Engineer: The target is a zinc finger Ogr/Delta-type domain-containing protein from Moraxellaceae: MASSASAYIRCPHCNERMRTHGHVVFSPLTKQLTAACHNPDCLFSAKVSIEISQQIQPSLQPKPEITAALTR

The starting minibinder, 93 residues long, is: MSVEEAIRRLQEEVGDDYEVEVKELRGDRGIITVRPKSGSRPFNAEAEKISDDEVEFYFEADNGIEVFLNIPADDPRSYALRHLLIIEELNNQ

The predicted pose of the binder on its target:
């Protein structure tokens, strides 16, 4: 369930795949990953922010606080 | 990687700054207490084996922010200290 939340990310230096080593859930709409490049000749690591930023299709079971945050 | 092995690795990675105590260890799950040497309040974590090669530690800060740390068997890089510092900082707000 939660383990499937990490995004597919390519390293900006070497374009190899990055791996998630942890994350912090700040709210239902935002989290931050700790990601590290898989390439042993690069080893870049970084924080990656993920945000649910815009509603496209409203939920059939809306939570008012989520709707308000996404519609301003 | 077993939960016990992941806990030992966690202790090796953070032992200069934190004391890690096993509270419960059963199959693919465990519970630990992390005690900051700074004197900050201890906090618990739940460990779970999520695959043959990876164990996940779950922390919940006093304010409800959730922190997940993944320890993979096949990557020796250490991010545990960074995650424990986040929990400690959140609890000291």
């Amino acid at each position: 369930m939660a383990s499937s939340a990490s995004a597919y990310i390519r390293c900006p230096h070497c374009n190899e795949r990055m791996r998630t080593h942890g994350h912090v859930v700040f709210s239902p709409l935002t989290k931050q990953l700790t990601a590290a490049c898989h390439n042993p000749d690069c080893l870049f690591s970084a924080k990656v922010s993920i945000e649910i930023s815009q509603q496209i299709q409203p939920s059939l079971q809306p939570k008012p606080e989520i709707t308000a945050a996404l519609t301003r | 990687m077993s939960v016990e092995e992941a806990i030992r690795r966690l202790q090796e990675e953070v032992g200069d700054d934190y004391e890690v105590e096993v509270k419960e260890l059963r199959g693919d799950r465990g519970i630990i207490t992390v005690r900051p040497k700074s004197g900050s309040r201890p906090f618990n974590a739940e460990a779970e084996k999520i695959s043959d090669d990876e164990v996940e530690f779950y922390f919940e800060a006093d304010n409800g922010i959730e922190v997940f740390l993944n320890i993979p068997a096949d990557d020796p890089r250490s991010y545990a200290l960074r995650h424990l510092l986040i929990i400690e900082e959140l609890n000291n707000q």

Where do they meet?

Analyst: Every structure and binding outcome here is computed, and none is measured. Binder strand 5 pairs with a target strand, with backbone hydrogen bonds from binder E66, F68 and N70 to target V25, H23 and H21, respectively. The following binder loop reaches target R19, H21 and C37, while binder helix 2 lies over target G22, V24 and T34. Each design is compared with the reference, the best binder so far.

Engineer: Binder V67 rests on target V24, and binder Y79 on target H21, T34, A36 and S45. What does V67→N + Y79→T do?

Analyst: Predicted affinity decreases sharply, and no reliable complex emerges. Both mutations put small polar groups at packing positions, so either could be responsible.

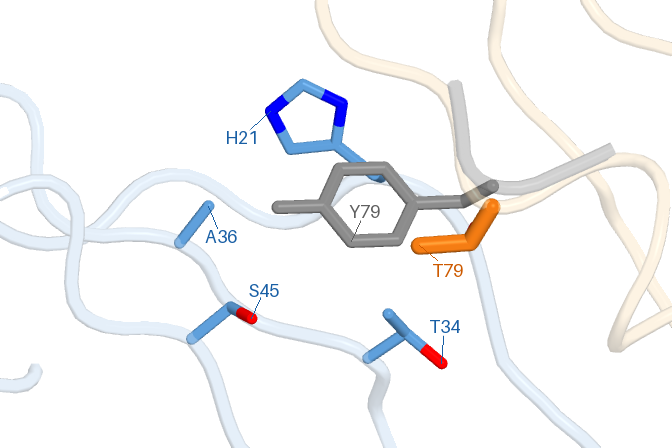
Y79→T is overlaid on the earlier design's pose, with the old side chain gray, the new one orange, and target H21, T34, A36 and S45 blue. Dashes in these pictures mark polar contacts in a single prediction; some don't hold up in repeat predictions, and the text doesn't count them.

Engineer: Binder D75 touches and hydrogen-bonds to target H21. How about D75→F + Y79→T?

Analyst: It underperforms badly in silico, with no dependable binding mode. Losing the Y79 ring is a plausible cause in both designs, but neither isolates it.

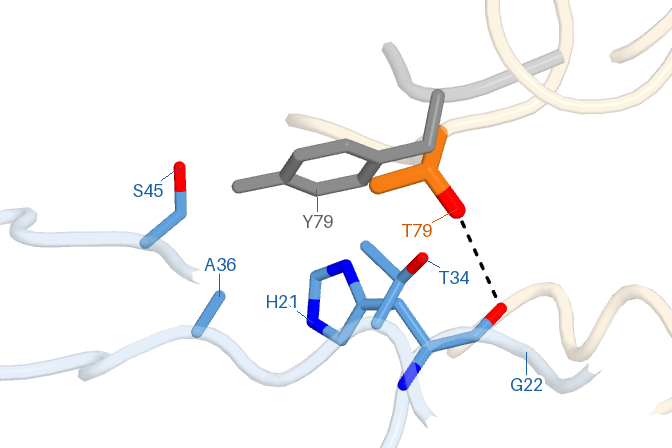
Y79→T is shown with target H21, G22, T34, A36 and S45.

Engineer: In the binder's helix, H83 lies on target G22 and T34, hydrogen-bonding to the latter, and I86 meets target V24. What about H83→R + I86→V?

Analyst: The pair is predicted to be severely damaging. The binder's placement becomes uncertain, so contacts cannot show whether the lost ring or the shortened hydrophobic side chain matters more.

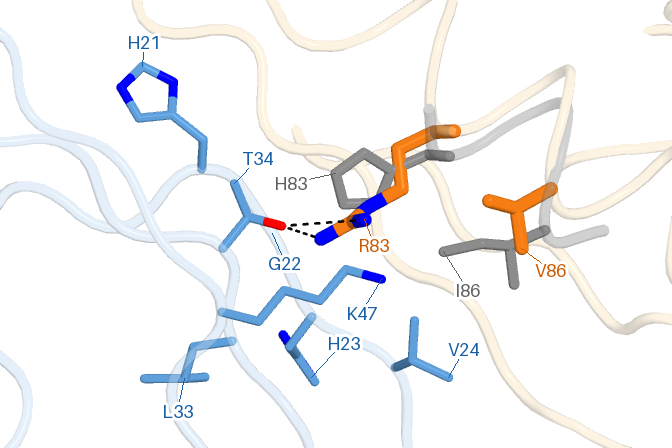
H83→R + I86→V is shown near target G22, V24 and T34.

Engineer: R82, in the same helix, has no stable target contact. What happens with R82→E?

Analyst: Predicted affinity increases, and this becomes the reference. Binder E82 forms a salt bridge with target K47 and a hydrogen bond with target T34, while binder E66 gains packing against target V25. The charge reversal probably turns a repulsive neighboring lysine into a partner.

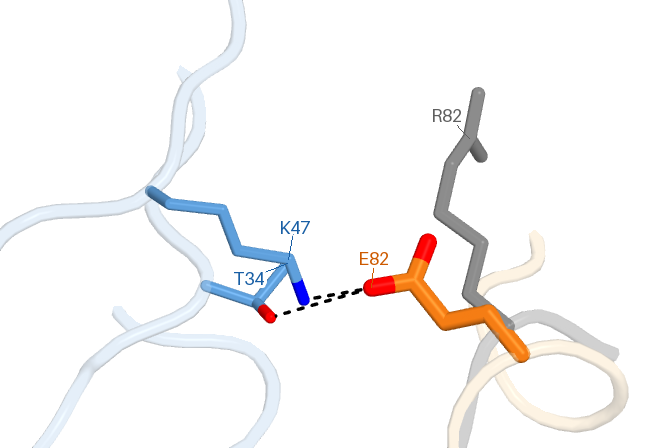
R82→E is shown beside target T34 and K47.

Engineer: With E82 kept, what does D75→Y do at the aspartate that bonds to target H21?

Analyst: It is predicted to impair binding. Tyrosine still lies against H21 but loses the hydrogen bond. The bonds from binder R77 to target C37 and binder E82 to target T34 also go, suggesting that aspartate helps position the surrounding interface.

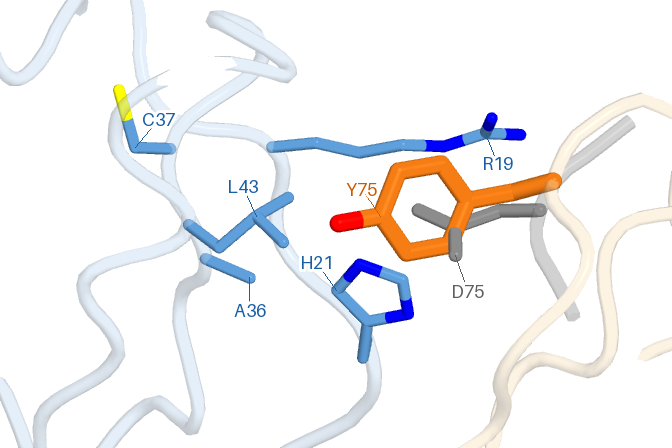
D75→Y is shown with target R19, H21 and C37.

Engineer: Binder E54 makes a salt bridge with target R19, while binder I65 now only grazes target V24, V25 and F26. And E54→F + I65→V?

Analyst: That is computed to be unfavorable. Binder F54 finds no lasting partner, and V65 remains peripheral. Binder P72 also loses target R19, and E82 its bond to target T34. The missing salt bridge is the likelier cause, though the mutations come together.

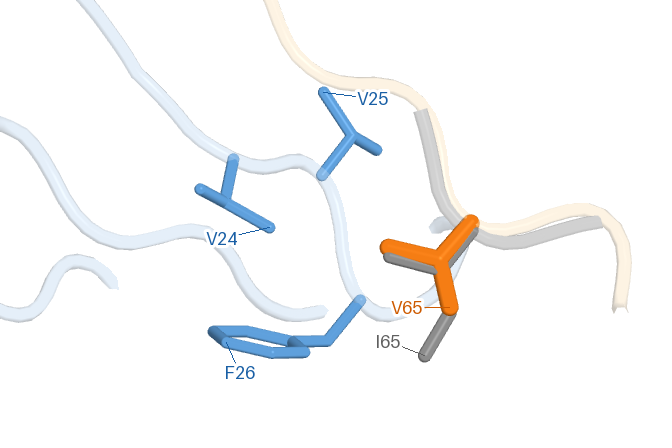
I65→V is shown beside target V24, V25 and F26.

Engineer: Binder R77 hydrogen-bonds to the backbone of target C37. How does R77→F fare?

Analyst: It underperforms the reference in silico. Phenylalanine merely brushes target H21, and binder E82 loses its bond to target T34. A side chain with no hydrogen-bond donor presumably leaves this loop less well anchored.

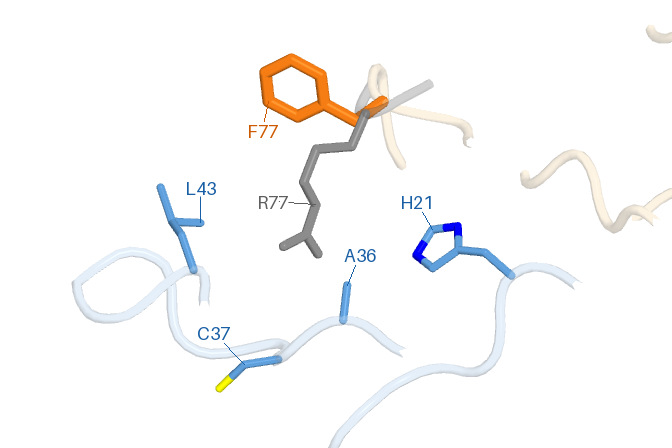
R77→F is shown with target H21, A36, C37 and L43.

Engineer: Binder E66 and N70 pair with and lie against target V25 and H21, respectively. What about E66→R + N70→H?

Analyst: Predicted affinity decreases. Both positions keep their backbone bonds and packing, so the contacts do not explain the loss.

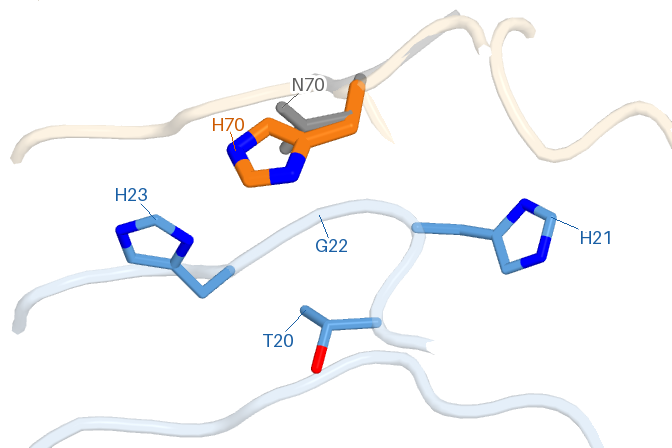
N70→H is shown along target T20, H21, G22 and H23.

Engineer: And I65→V alone, at that light contact with target V24, V25 and F26?

Analyst: It is predicted to be tolerated, with essentially no change, and the reference keeps I65. Valine skims the same residues. That points to E54→F as the costly part of the earlier pair.

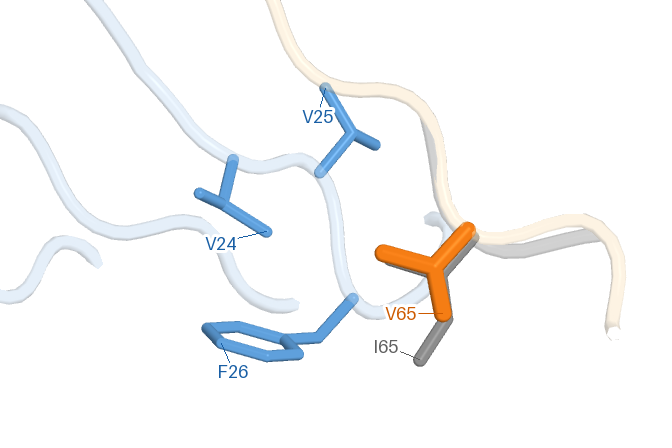
I65→V is shown with target V24, V25 and F26.

Engineer: What does D75→Y + R77→I do, at the loop residues bonding to target H21 and the target C37 backbone?

Analyst: It is predicted to impair binding greatly, leaving no trustworthy pose. Aromatic replacements at each position are already unfavorable singly, so removing both polar anchors may compound the damage.

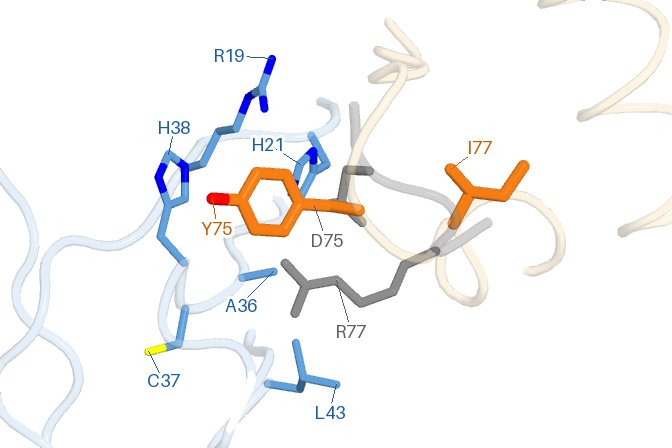
D75→Y + R77→I is shown near target R19, H21, C37 and L43.

Engineer: Binder F68 covers target H23 and V25, while binder L69 scarcely reaches target H21 and G22. How about F68→L + L69→V?

Analyst: Predicted affinity drops steeply. Binder L68 keeps its backbone bond and packing with target H23 but loses V25. Binder I86 also leaves target V24, although binder Y79 gains a hydrogen bond to target S45. Reduced hydrophobic coverage is a likely cause, and either mutation may contribute.

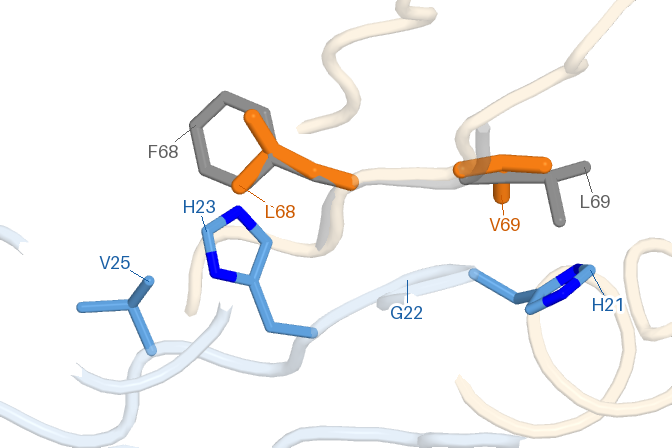
F68→L + L69→V is shown against target H21, G22, H23 and V25.

Engineer: What if only that ring over target H23 and V25 changes, with F68→N?

Analyst: The mutation is computed to be unfavorable. Asparagine retains the H23 contacts and adds a hydrogen bond there, yet it too loses V25. The new bond apparently cannot replace a broad ring spanning both target side chains.

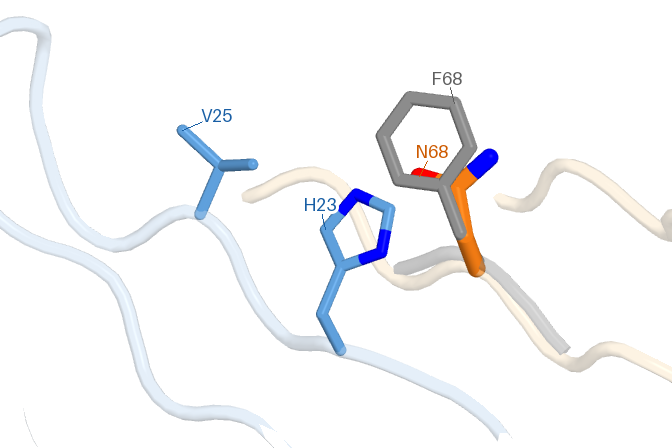
F68→N is shown beside target H23 and V25.

Engineer: Take V67→R + R77→K, where the valine meets target V24 and the arginine bonds to target C37. What follows?

Analyst: The design underperforms by a wide margin in silico and has no convincing bound arrangement. Lysine preserves the charge at 77, so placing a long, charged side chain against V24 seems the greater disruption, but the effects are not separated.

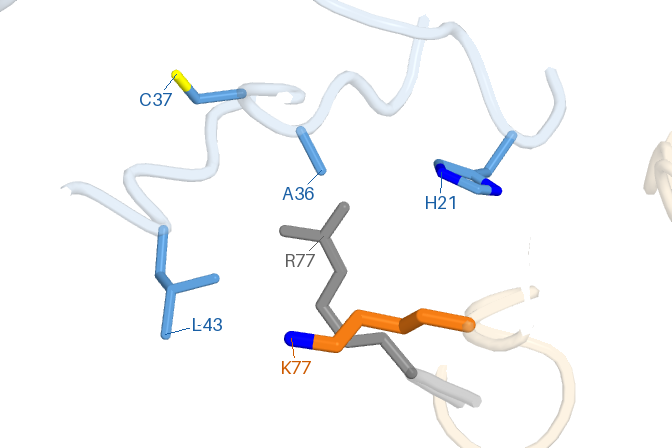
R77→K is shown with target H21, A36, C37 and L43.

Engineer: Binder E60 has no persistent target contact, and binder P72 sits against target R19 and H21. What about E60→R + P72→Y?

Analyst: This outperforms the reference in silico, and both mutations carry forward with E82. Binder Y72 keeps the packing and adds a hydrogen bond to the target T20 backbone, while binder D75 gains a salt bridge with target R19. Binder R60 does not engage the target, so tyrosine is the likelier contributor, though that is unproven.

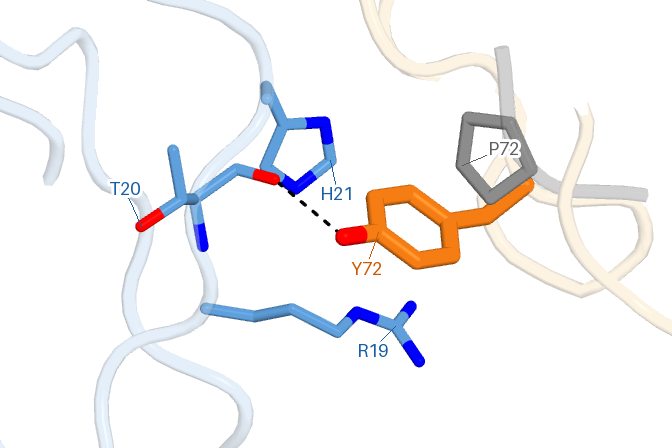
P72→Y is shown beside target R19, T20 and H21.

Engineer: Back at the ring over target H23 and V25, how does F68→Y do?

Analyst: Predicted affinity is about unchanged, so F68 stays. Tyrosine preserves the backbone bond and both packing partners. Together with leucine and asparagine, this suggests the position needs an aromatic ring that reaches V25.

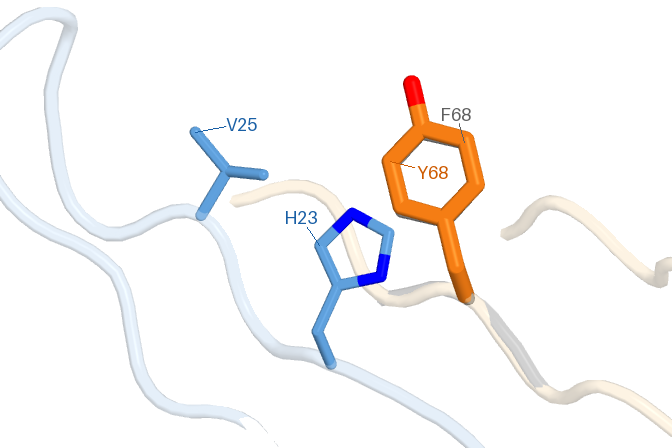
F68→Y is shown with target H23 and V25.

Engineer: Binder Y72 engages target R19, T20 and H21, and binder Y79 covers target H21, T34, A36 and S45. What does Y72→A + Y79→R do?

Analyst: It is computed to be strongly unfavorable. Alanine only just reaches target R19. Arginine keeps target H21 and T34 and bonds to S45, but loses A36. Binder D75 shifts its packing from target H21 to R19, and binder E66 stops packing against target V25. Removing both rings probably leaves the area around H21 poorly filled.

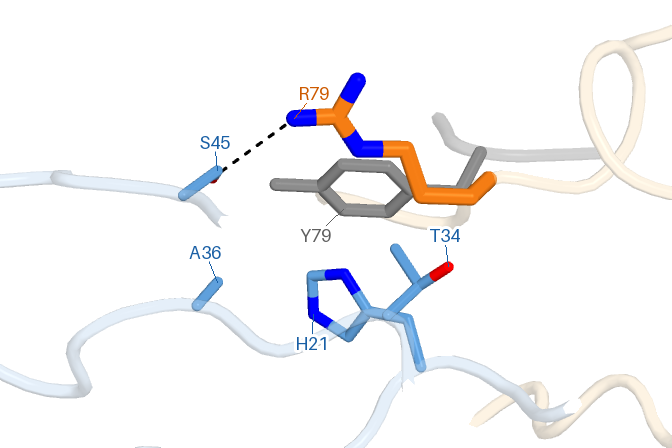
Y79→R is shown near target H21, T34, A36 and S45.

Engineer: Binder E66 pairs with and touches target V25, and binder H83 rests on target G22 and T34. And E66→K + H83→R?

Analyst: The combination is predicted to be highly damaging. Lysine keeps the V25 contacts, while arginine trades packing for hydrogen bonds to T34 and the G22 backbone. Binder I86 loses target V24, though the backbone of binder R77 gains a bond to target H21. The helix may seat less well, but the charge reversal at 66 could also contribute.

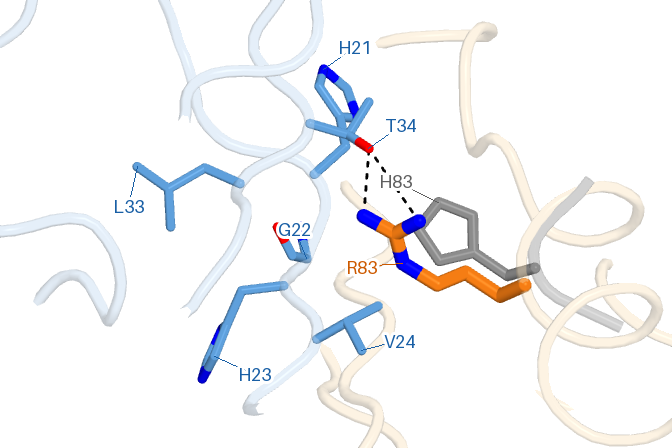
H83→R is shown with target G22, H23, V24 and T34.

Engineer: Binder A45, in strand 3, makes no consistent target contact. What about A45→V + H83→Y, again replacing the histidine on target G22 and T34?

Analyst: It is predicted to improve binding and becomes the reference. Binder Y83 lies against target G22, H23 and T34, hydrogen-bonding to T34 and the backbones of G22 and H23. Binder V45 stays out of the interface, and Y79 loses target S45. Glycine leaves room for a ring, so tyrosine plausibly helps by combining packing with polar bonds, although its effect is not isolated.

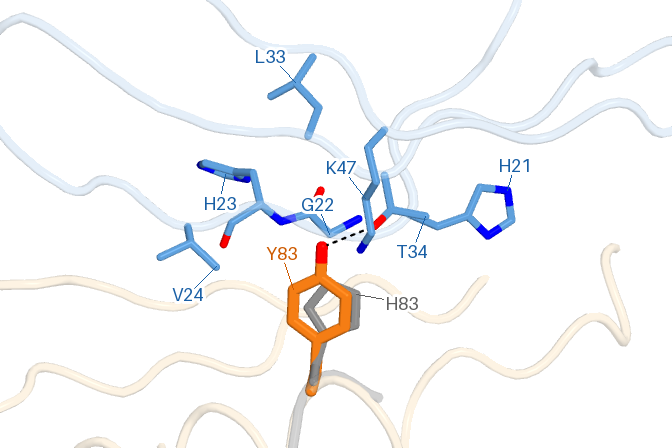
H83→Y is shown among target G22, H23, V24 and T34.

Engineer: Which design is best overall?

Analyst: The one carrying A45→V + E60→R + P72→Y + R82→E + H83→Y. It far outperforms the start in silico, and its interface is predicted with confidence. Its sequence is: MSVEEAIRRLQEEVGDDYEVEVKELRGDRGIITVRPKSGSRPFNVEAEKISDDEVEFYFRADNGIEVFLNIYADDPRSYALEYLLIIEELNNQ

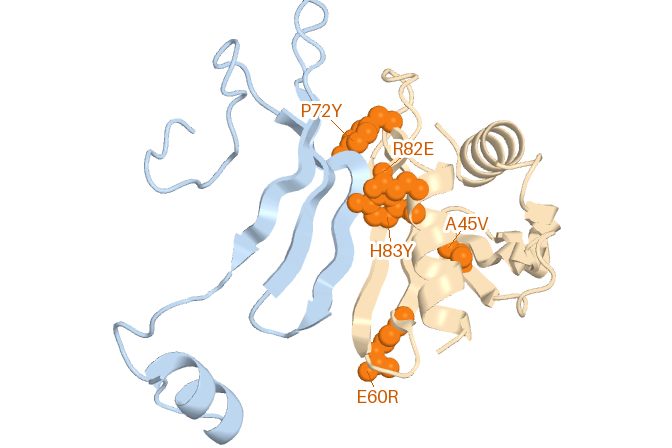
The final complex shows the target in pale blue and the binder in pale orange, with side chains that differ from the start as orange spheres.

Engineer: So what does this target want from a binder?

Analyst: The predictions favor a strand paired with target H21 to V25 through binder positions 66, 68 and 70. They prefer phenylalanine or tyrosine at 68, and appear to favor hydrophobic residues at 67 and 86 against target V24. Binder tyrosines at 72, 79 and 83 cover the surface around target H21, G22 and T34, though their support comes from paired mutations.

Around that core, the favored binder has glutamate at 82 for target K47, aspartate at 75 for target H21 and R19, and arginine at 77 for the backbones of target C37 and L43. Binder D74 also pairs with target R19 but is never varied, and position 65 accepts isoleucine or valine.

The predictions disfavor replacing the loop's polar anchors with bulky, largely nonpolar groups. They also go against designs with a polar residue at 67, a positive charge at 66, phenylalanine at 54 or arginine at 83, each seen only alongside another mutation. New hydrogen bonds look most useful when the existing packing survives.